Fitting a minibinder to the aromatic and basic surface of YjbR

This site on YjbR, a protein from Bacillota, posed a mixed chemical problem. Aromatic and aliphatic side chains lay close to lysines, arginines and exposed backbone, so a binder had to cover nonpolar surface without stranding the polar groups nearby. All structures and binding changes here were computed from modelled interfaces, and none was measured.

Target sequence: MMQTREEVIAYCLKYKDVYEDHPFKRSEMTVIRHRKGRKVFAWIFYREDHLWINVKCSPDARDFFRRAYSAVVPAYHLNKEHWNSIIIFDGTIPAEEIKNMIEESYELTKG

Starting minibinder, 67 residues: SMSVEEMIERVIKIVVEEPEDMMEVYDILKEMLDEGYREKIKELKEELKSKTTNPLIFMMVDEVLSQ

The predicted pose of the binder on its target:
Amino acid sequence: MMQTREEVIAYCLKYKDVYEDHPFKRSEMTVIRHRKGRKVFAWIFYREDHLWINVKCSPDARDFFRRAYSAVVPAYHLNKEHWNSIIIFDGTIPAEEIKNMIEESYELTKG
Amino acid sequence: SMSVEEMIERVIKIVVEEPEDMMEVYDILKEMLDEGYREKIKELKEELKSKTTNPLIFMMVDEVLSQ
């Protein structure tokens, strides 16, 4: 399942050579970073009473997922041409689609 | 290793030109702080106000300065 912060973090940590980081003391924001190069591939945070995940995406995947799911929107605080936000509520996005978007972000940011 | 001047130039470049890897900004600011350049970070914060409105940048600067 991909519904809770703990489930999302656990999934991200299955990828090779990555680690969890918490850059802000007064925030519940979690970032998942590549050990080599230290790029972030998942930003995991609460906003407006929901879990949000920011992921990097190709232009084609960006447009596809934004059209397919109302809960996929241009990324909060990041470059909206290359990043999407996934808003998690009530299982409106299949877990496999969330995993696919995270995997693409992992591949696009590994160096 | 980078001089403090090179660190400042790199932060500005990321903020203006290559906003894809925002955590590099945080990493550089933390290195500046660890090397004792707190006043340079404050000066950089003021300069960044004319270059970006992205709240994430100022969240990072303020987080580093709070340490």

In the starting model, binder M23 on helix 2 lay against target P23, R33, V40 and W43, while binder L56, M60 and E63 on helix 4 gathered around target F24. Binder D27 formed salt bridges with target R33 and R38, and binder E20 formed one with target K56. Each mutant was made from, and compared with, the best binder so far, called the working design.

L56->R, in helix 4, gave a large predicted loss. The leucine had nestled against target F24, W43 and H77, and with arginine the binder could not be placed reliably. Burying a charge among those rings was probably costly.

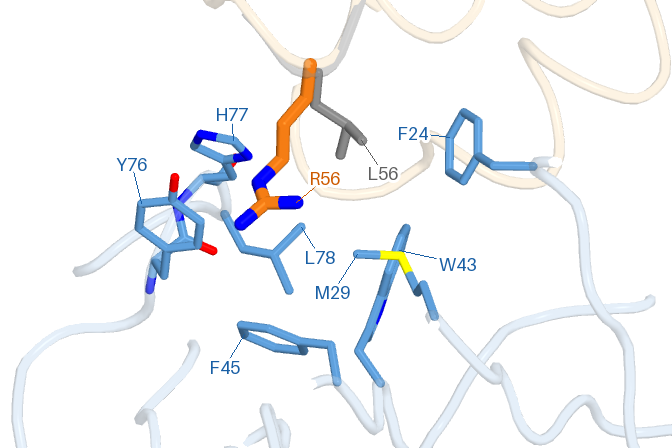
L56->R overlaid on the earlier pose near target F24, W43 and H77, with the old side chain gray, the new one orange and target residues blue. Only one of the repeated predictions is pictured each time, with dashes for its possible hydrogen bonds; only those that persist from model to model count as bonds in the text.

Y26->I, D27->Q and E63->Y together scored far below the working design. Binder Y26 and E63 had hydrogen-bonded to the target backbone at P23 and K25, respectively, and D27 had paired with two target arginines. No credible complex emerged. Removing two acids beside basic residues was a plausible cause, though the three effects could not be separated.

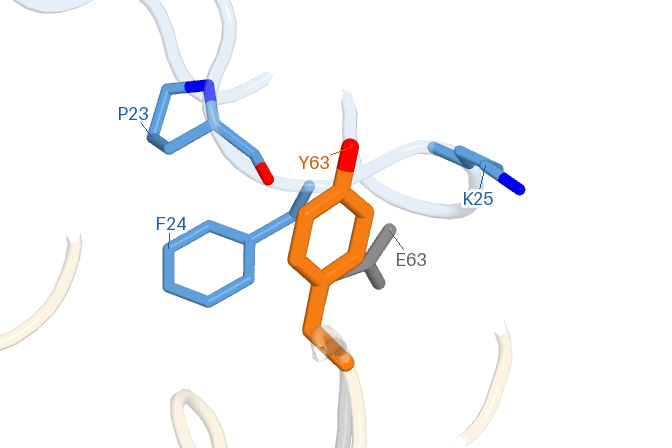
E63->Y overlaid on the earlier pose beside target P23, F24 and K25.

P19->N, in the loop before helix 2, was expected to enhance affinity greatly and was carried forward. Both residues only grazed target N79. Nearby, binder D21 gained a hydrogen bond to the backbone of target V40, while binder E20 stopped packing against target H82. Removing proline's backbone constraint may have let the loop settle differently.

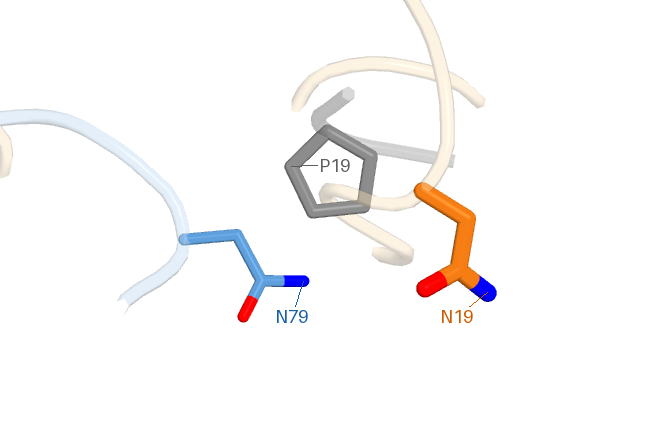
P19->N beside target N79.

For E18->D, D21->E and E63->M, the predicted effect was strongly negative. The original residues had made hydrogen bonds involving backbone atoms with target N79, V40 and K25, respectively, and the mutant's placement was uncertain. Methionine would be a poor substitute for glutamate as a hydrogen-bond acceptor, but its share was not isolated.

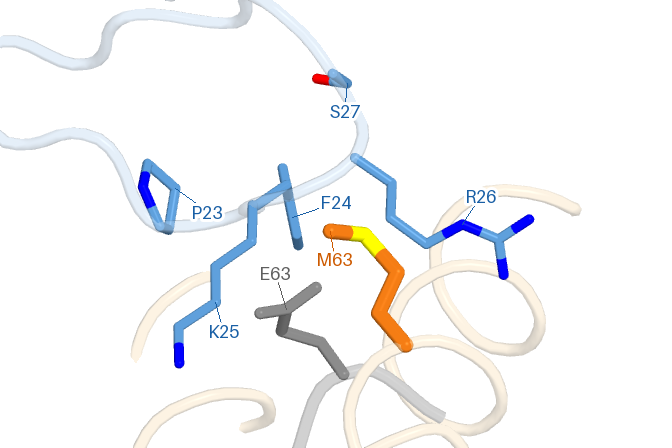
E63->M near target P23, F24 and K25.

Combining D21->V, M23->E and L56->Q was expected to reduce affinity sharply. No dependable binding mode remained. Binder M23 and L56 had both covered target W43, so polar replacements probably suited that patch badly, and valine also lacked the group that had bonded to target V40.

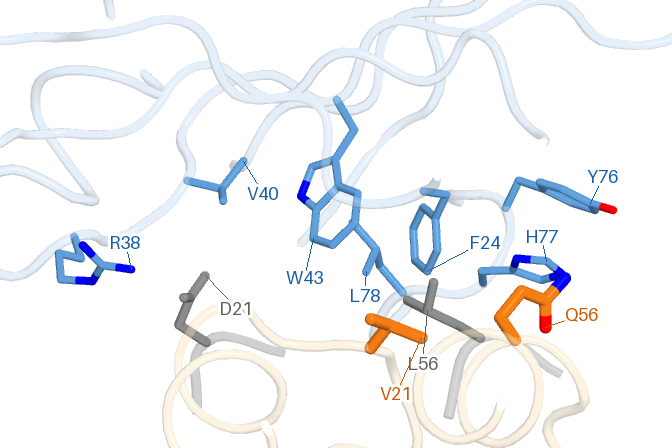
L56->Q and D21->V overlaid on the earlier pose near target F24, V40, W43 and H77.

M7->K, M60->F and V61->F produced a predicted gain, and all three entered the working design. Binder M60 had touched only target F24, whereas F60 reached W43 as well, although binder E63 lost its packing against target K25. Binder positions 7 and 61 made no persistent target contact. Added aromatic packing was the likeliest explanation, but indirect effects from those two remained possible.

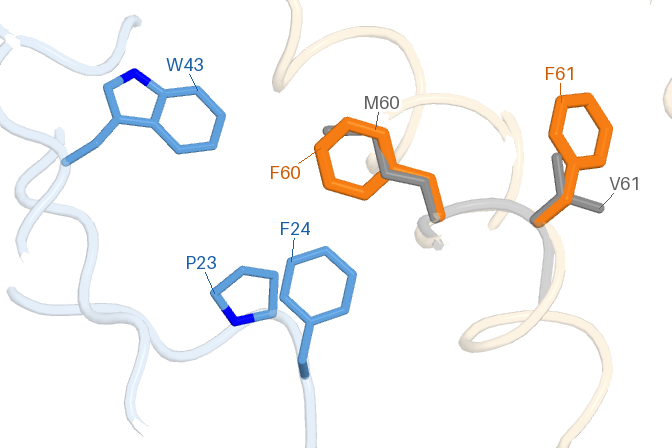
M60->F and V61->F with target P23, F24 and W43.

E17->Q, in helix 1, left predicted affinity essentially unchanged and was not kept. A marginal contact with target N79 vanished, and binder N19 gained hydrogen bonds to target N79 and H82, with no evident net benefit.

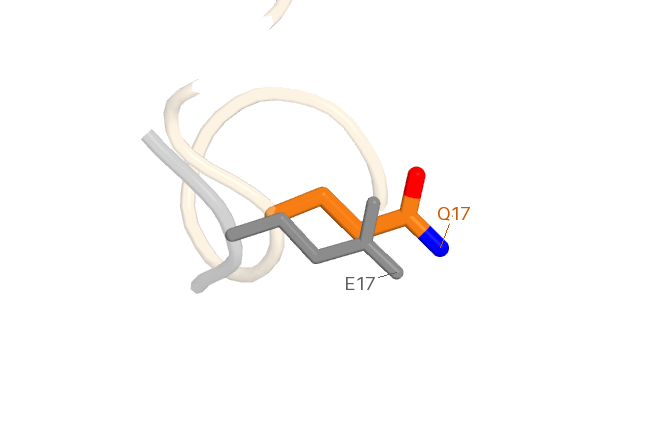
E17->Q, with no target residue close enough to draw.

The mutant with E18->Q, M59->R and F60->M scored below the working design. Binder position 18 kept its backbone bond to target N79, and position 59 stayed against target F24. Methionine at 60 no longer reached target W43, again suggesting a role for the ring. A new bond from binder N19 to target N79 and restored packing of binder E63 against target K25 did not compensate.

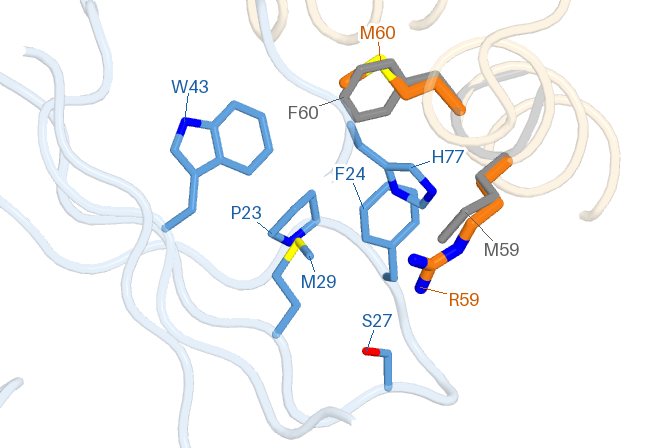
F60->M and M59->R near target F24, W43 and H77.

F60->Y brought a large predicted loss. Tyrosine kept contact with target F24 but not W43, perhaps because its hydroxyl fitted poorly in that nonpolar space. Elsewhere, binder M22 left target W43 and L78, and binder E18 lost its bond to target N79, while binder E20 and Y26 gained hydrogen bonds.

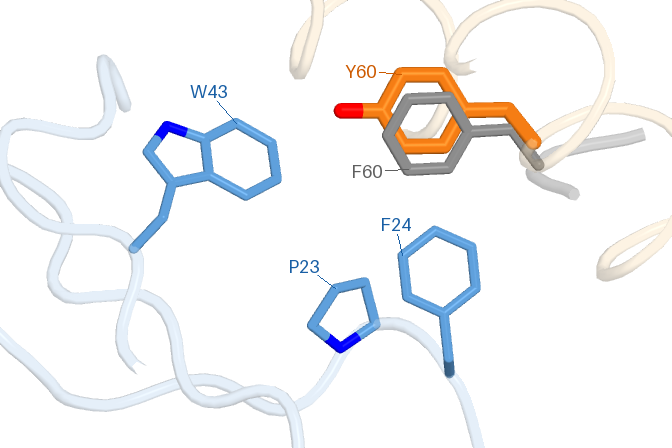
F60->Y beside target P23, F24 and W43.

With D21->E alone, the predicted effect was neutral, and the working design stood. The longer acid still rested against target K39 but gave up the hydrogen bond to target V40, which suggested that this bond was dispensable.

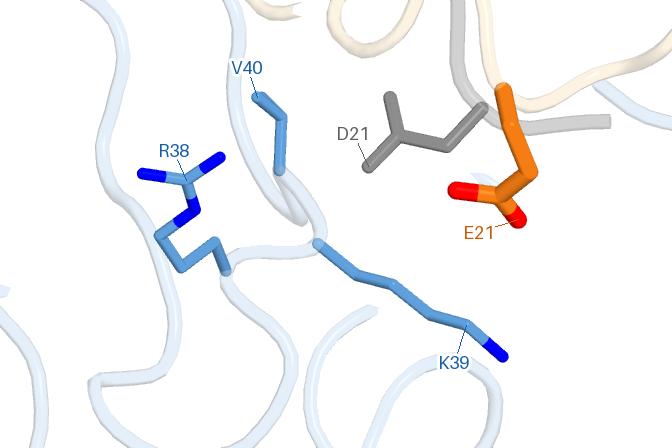
D21->E near target R38, K39 and V40.

E18->D, N19->K and M23->Y were together expected to reduce affinity greatly. The model found no convincing arrangement. Binder positions 18 and 19 had bordered target N79, and M23 had fitted among target P23, R33, V40 and W43. A rigid tyrosine may have crowded that pocket, though the other substitutions could have contributed.

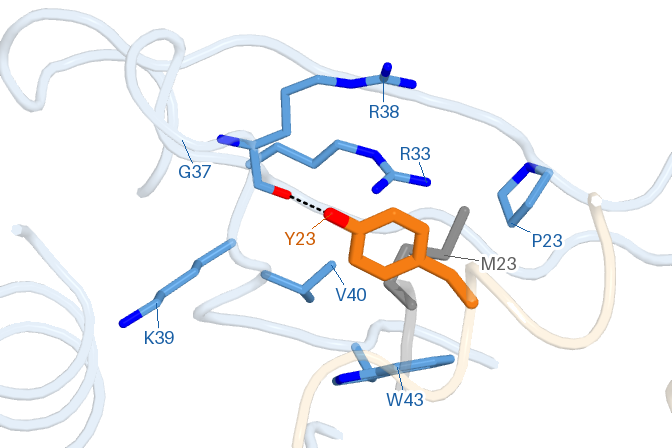
M23->Y among target P23, R33, V40 and W43.

E63->I scored far below the working design. Glutamate had lain against target F24 and hydrogen-bonded to the backbone of target K25, and without it the binder had no trustworthy placement. Isoleucine could offer packing but no side-chain hydrogen bond, which pointed to a need for the polar group.

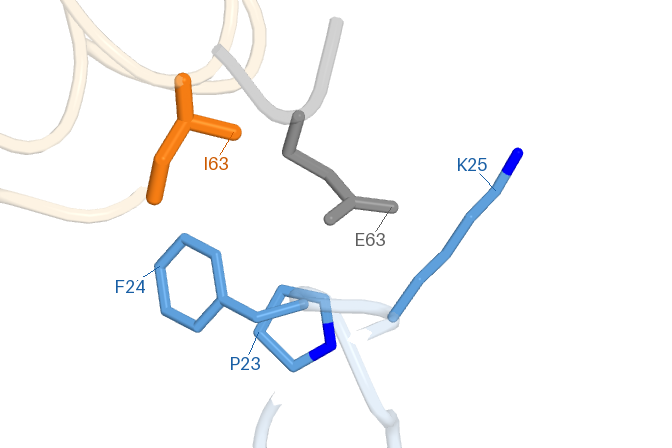
E63->I beside target P23, F24 and K25.

The predicted effect of D21->E, Y26->F and M59->Q was positive, and this mutant became the working design. Binder E21 stayed against target K39 and added a salt bridge to target K56. Binder F26 settled onto target P23, which tyrosine had by then only brushed, and Q59 kept the contact with target F24. Binder N19 took over from E18 the backbone bond to target N79, binder E20 gained bonds to target K56 and N79, and binder M22 left target W43 and L78. Since D21->E alone had been neutral, the gain seemed to require at least one of its companions.

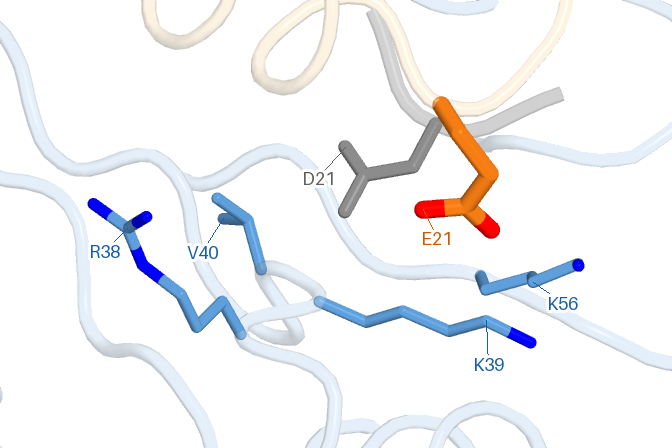
D21->E with target R38, K39, V40 and K56.

M23->W resulted in a large predicted loss. Tryptophan kept contact with target P23, V40 and W43, lost R33, and added F24, M29 and V31. However, binder L56 came away from target F24, and binder F60 from target W43. The bulky ring apparently made its contacts at the expense of helix 4.

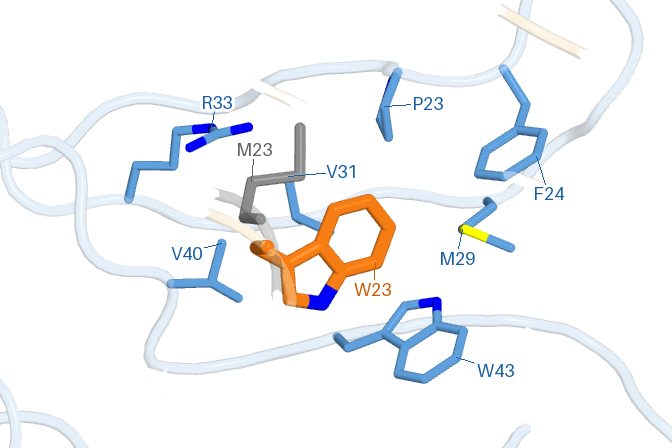
M23->W among target P23, F24, M29, V31 and W43.

E21->D, F26->I and D27->T had a strongly negative predicted effect. The binder's position became uncertain. Threonine lacked the charge to pair with target R33 and R38, the shorter acid might not have reached target K56, and isoleucine removed the ring from target P23. Any of these could have contributed.

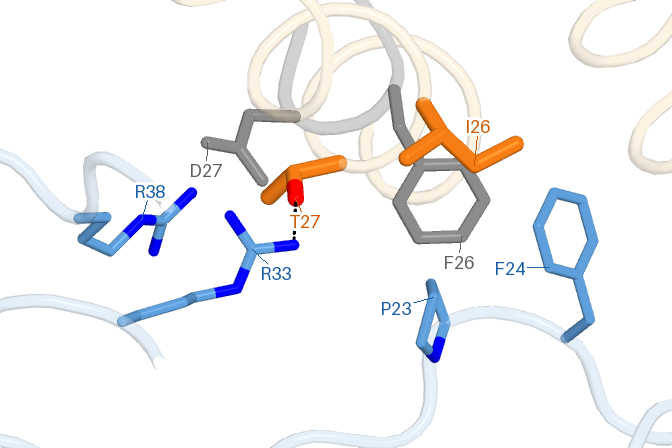
D27->T and F26->I near target P23, F24, R33 and R38.

The E20->V, D27->L and E63->K mutant scored far below the working design. It yielded no reliable complex. Binder E20 had linked target K56, N79, H82 and W83, a polar network that valine could not reproduce. Removing three acids and adding a lysine probably also clashed with the site's positive charge.

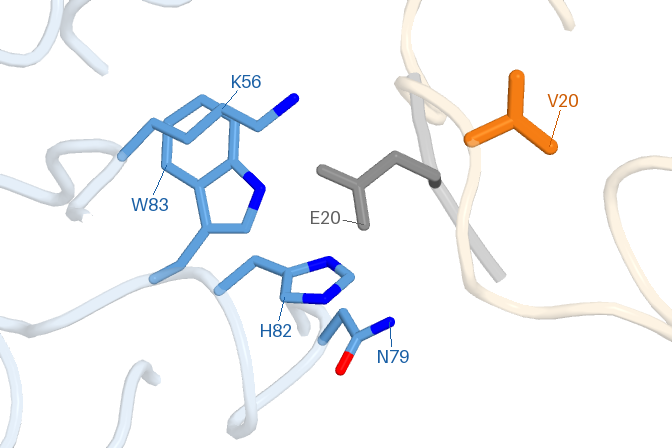
E20->V overlaid on the earlier pose near target K56, N79, H82 and W83.

D27->Y by itself was expected to reduce affinity severely. Aspartate had bridged target R33 and R38, and with tyrosine no well-defined binding mode was found. Every replacement tried here had removed the charge, making those salt bridges the likely requirement, although bulk may also have mattered.

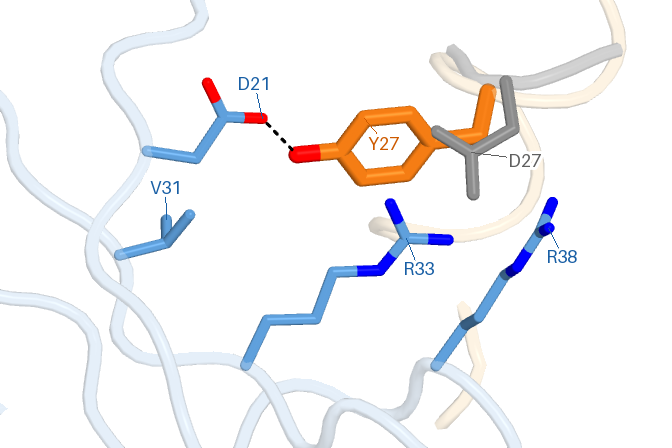
D27->Y beside target V31, R33 and R38.

M2->E, I12->V and N19->D gave a predicted loss. Binder positions 2 and 12 had no lasting target contact. Binder D19 lost asparagine's packing and backbone bond with target N79, and binder E20 traded hydrogen bonds to target N79 and W83 for packing against K56 and W83. Binder E18 regained its bond to target N79, but a disturbed loop remained the likeliest cause.

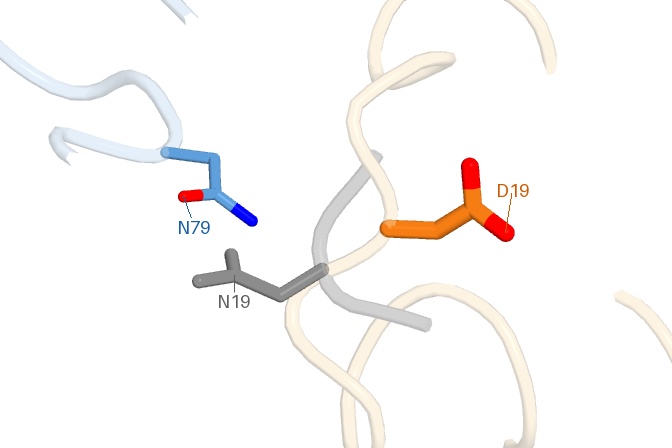
N19->D beside target N79.

The reversion Q59->M scored below the working design. Both side chains lay against target F24, so local contacts did not explain the difference. In the loop, binder N19 lost its bond to target N79, and binder E20 its bonds to target N79 and W83. Glutamine may have supported that network indirectly, and it was retained.

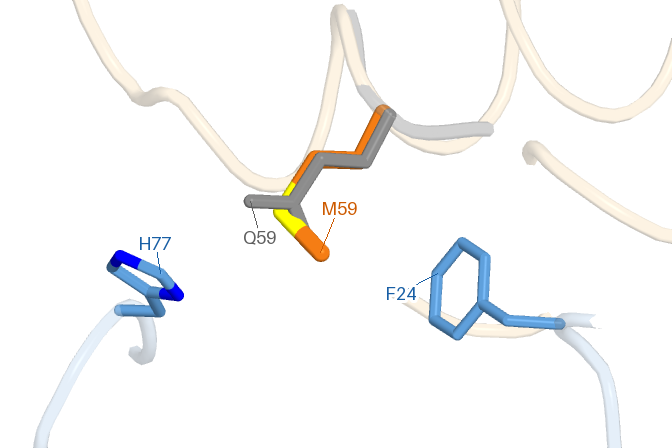
Q59->M near target F24 and H77.

The best design overall carried M7->K, P19->N, D21->E, Y26->F, M59->Q, M60->F and V61->F. Its interface was confidently modelled, with a large predicted gain over the start.

Final sequence: SMSVEEKIERVIKIVVEENEEMMEVFDILKEMLDEGYREKIKELKEELKSKTTNPLIFQFFDEVLSQ

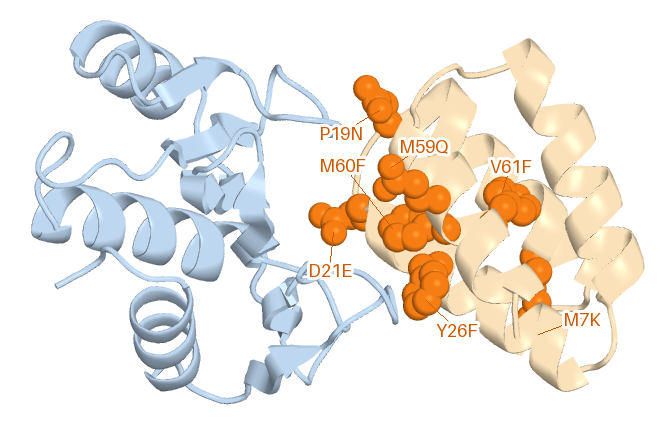
The final complex, with the target pale blue, the binder pale orange and side chains that differ from the start as orange spheres.

The predictions favored a closely fitted nonpolar center, with flexible methionine at binder position 23 against target P23, V40 and W43, and leucine at 56 and phenylalanine at 60 against target F24 and W43. Around it they favored binder acids: D27 for target R33 and R38, E63 for the backbone of target K25, and, on evidence from combined substitutions, E20 and perhaps E21 for target K56. Binder N19 and Q59 were the preferred neutral polar residues, and F26 suited target P23, though its contribution was never isolated. The predictions argued against charge at binder position 56, a large ring at 23, a hydroxyl on the ring at 60, proline at 19, and removal of the acids at 27 and 63.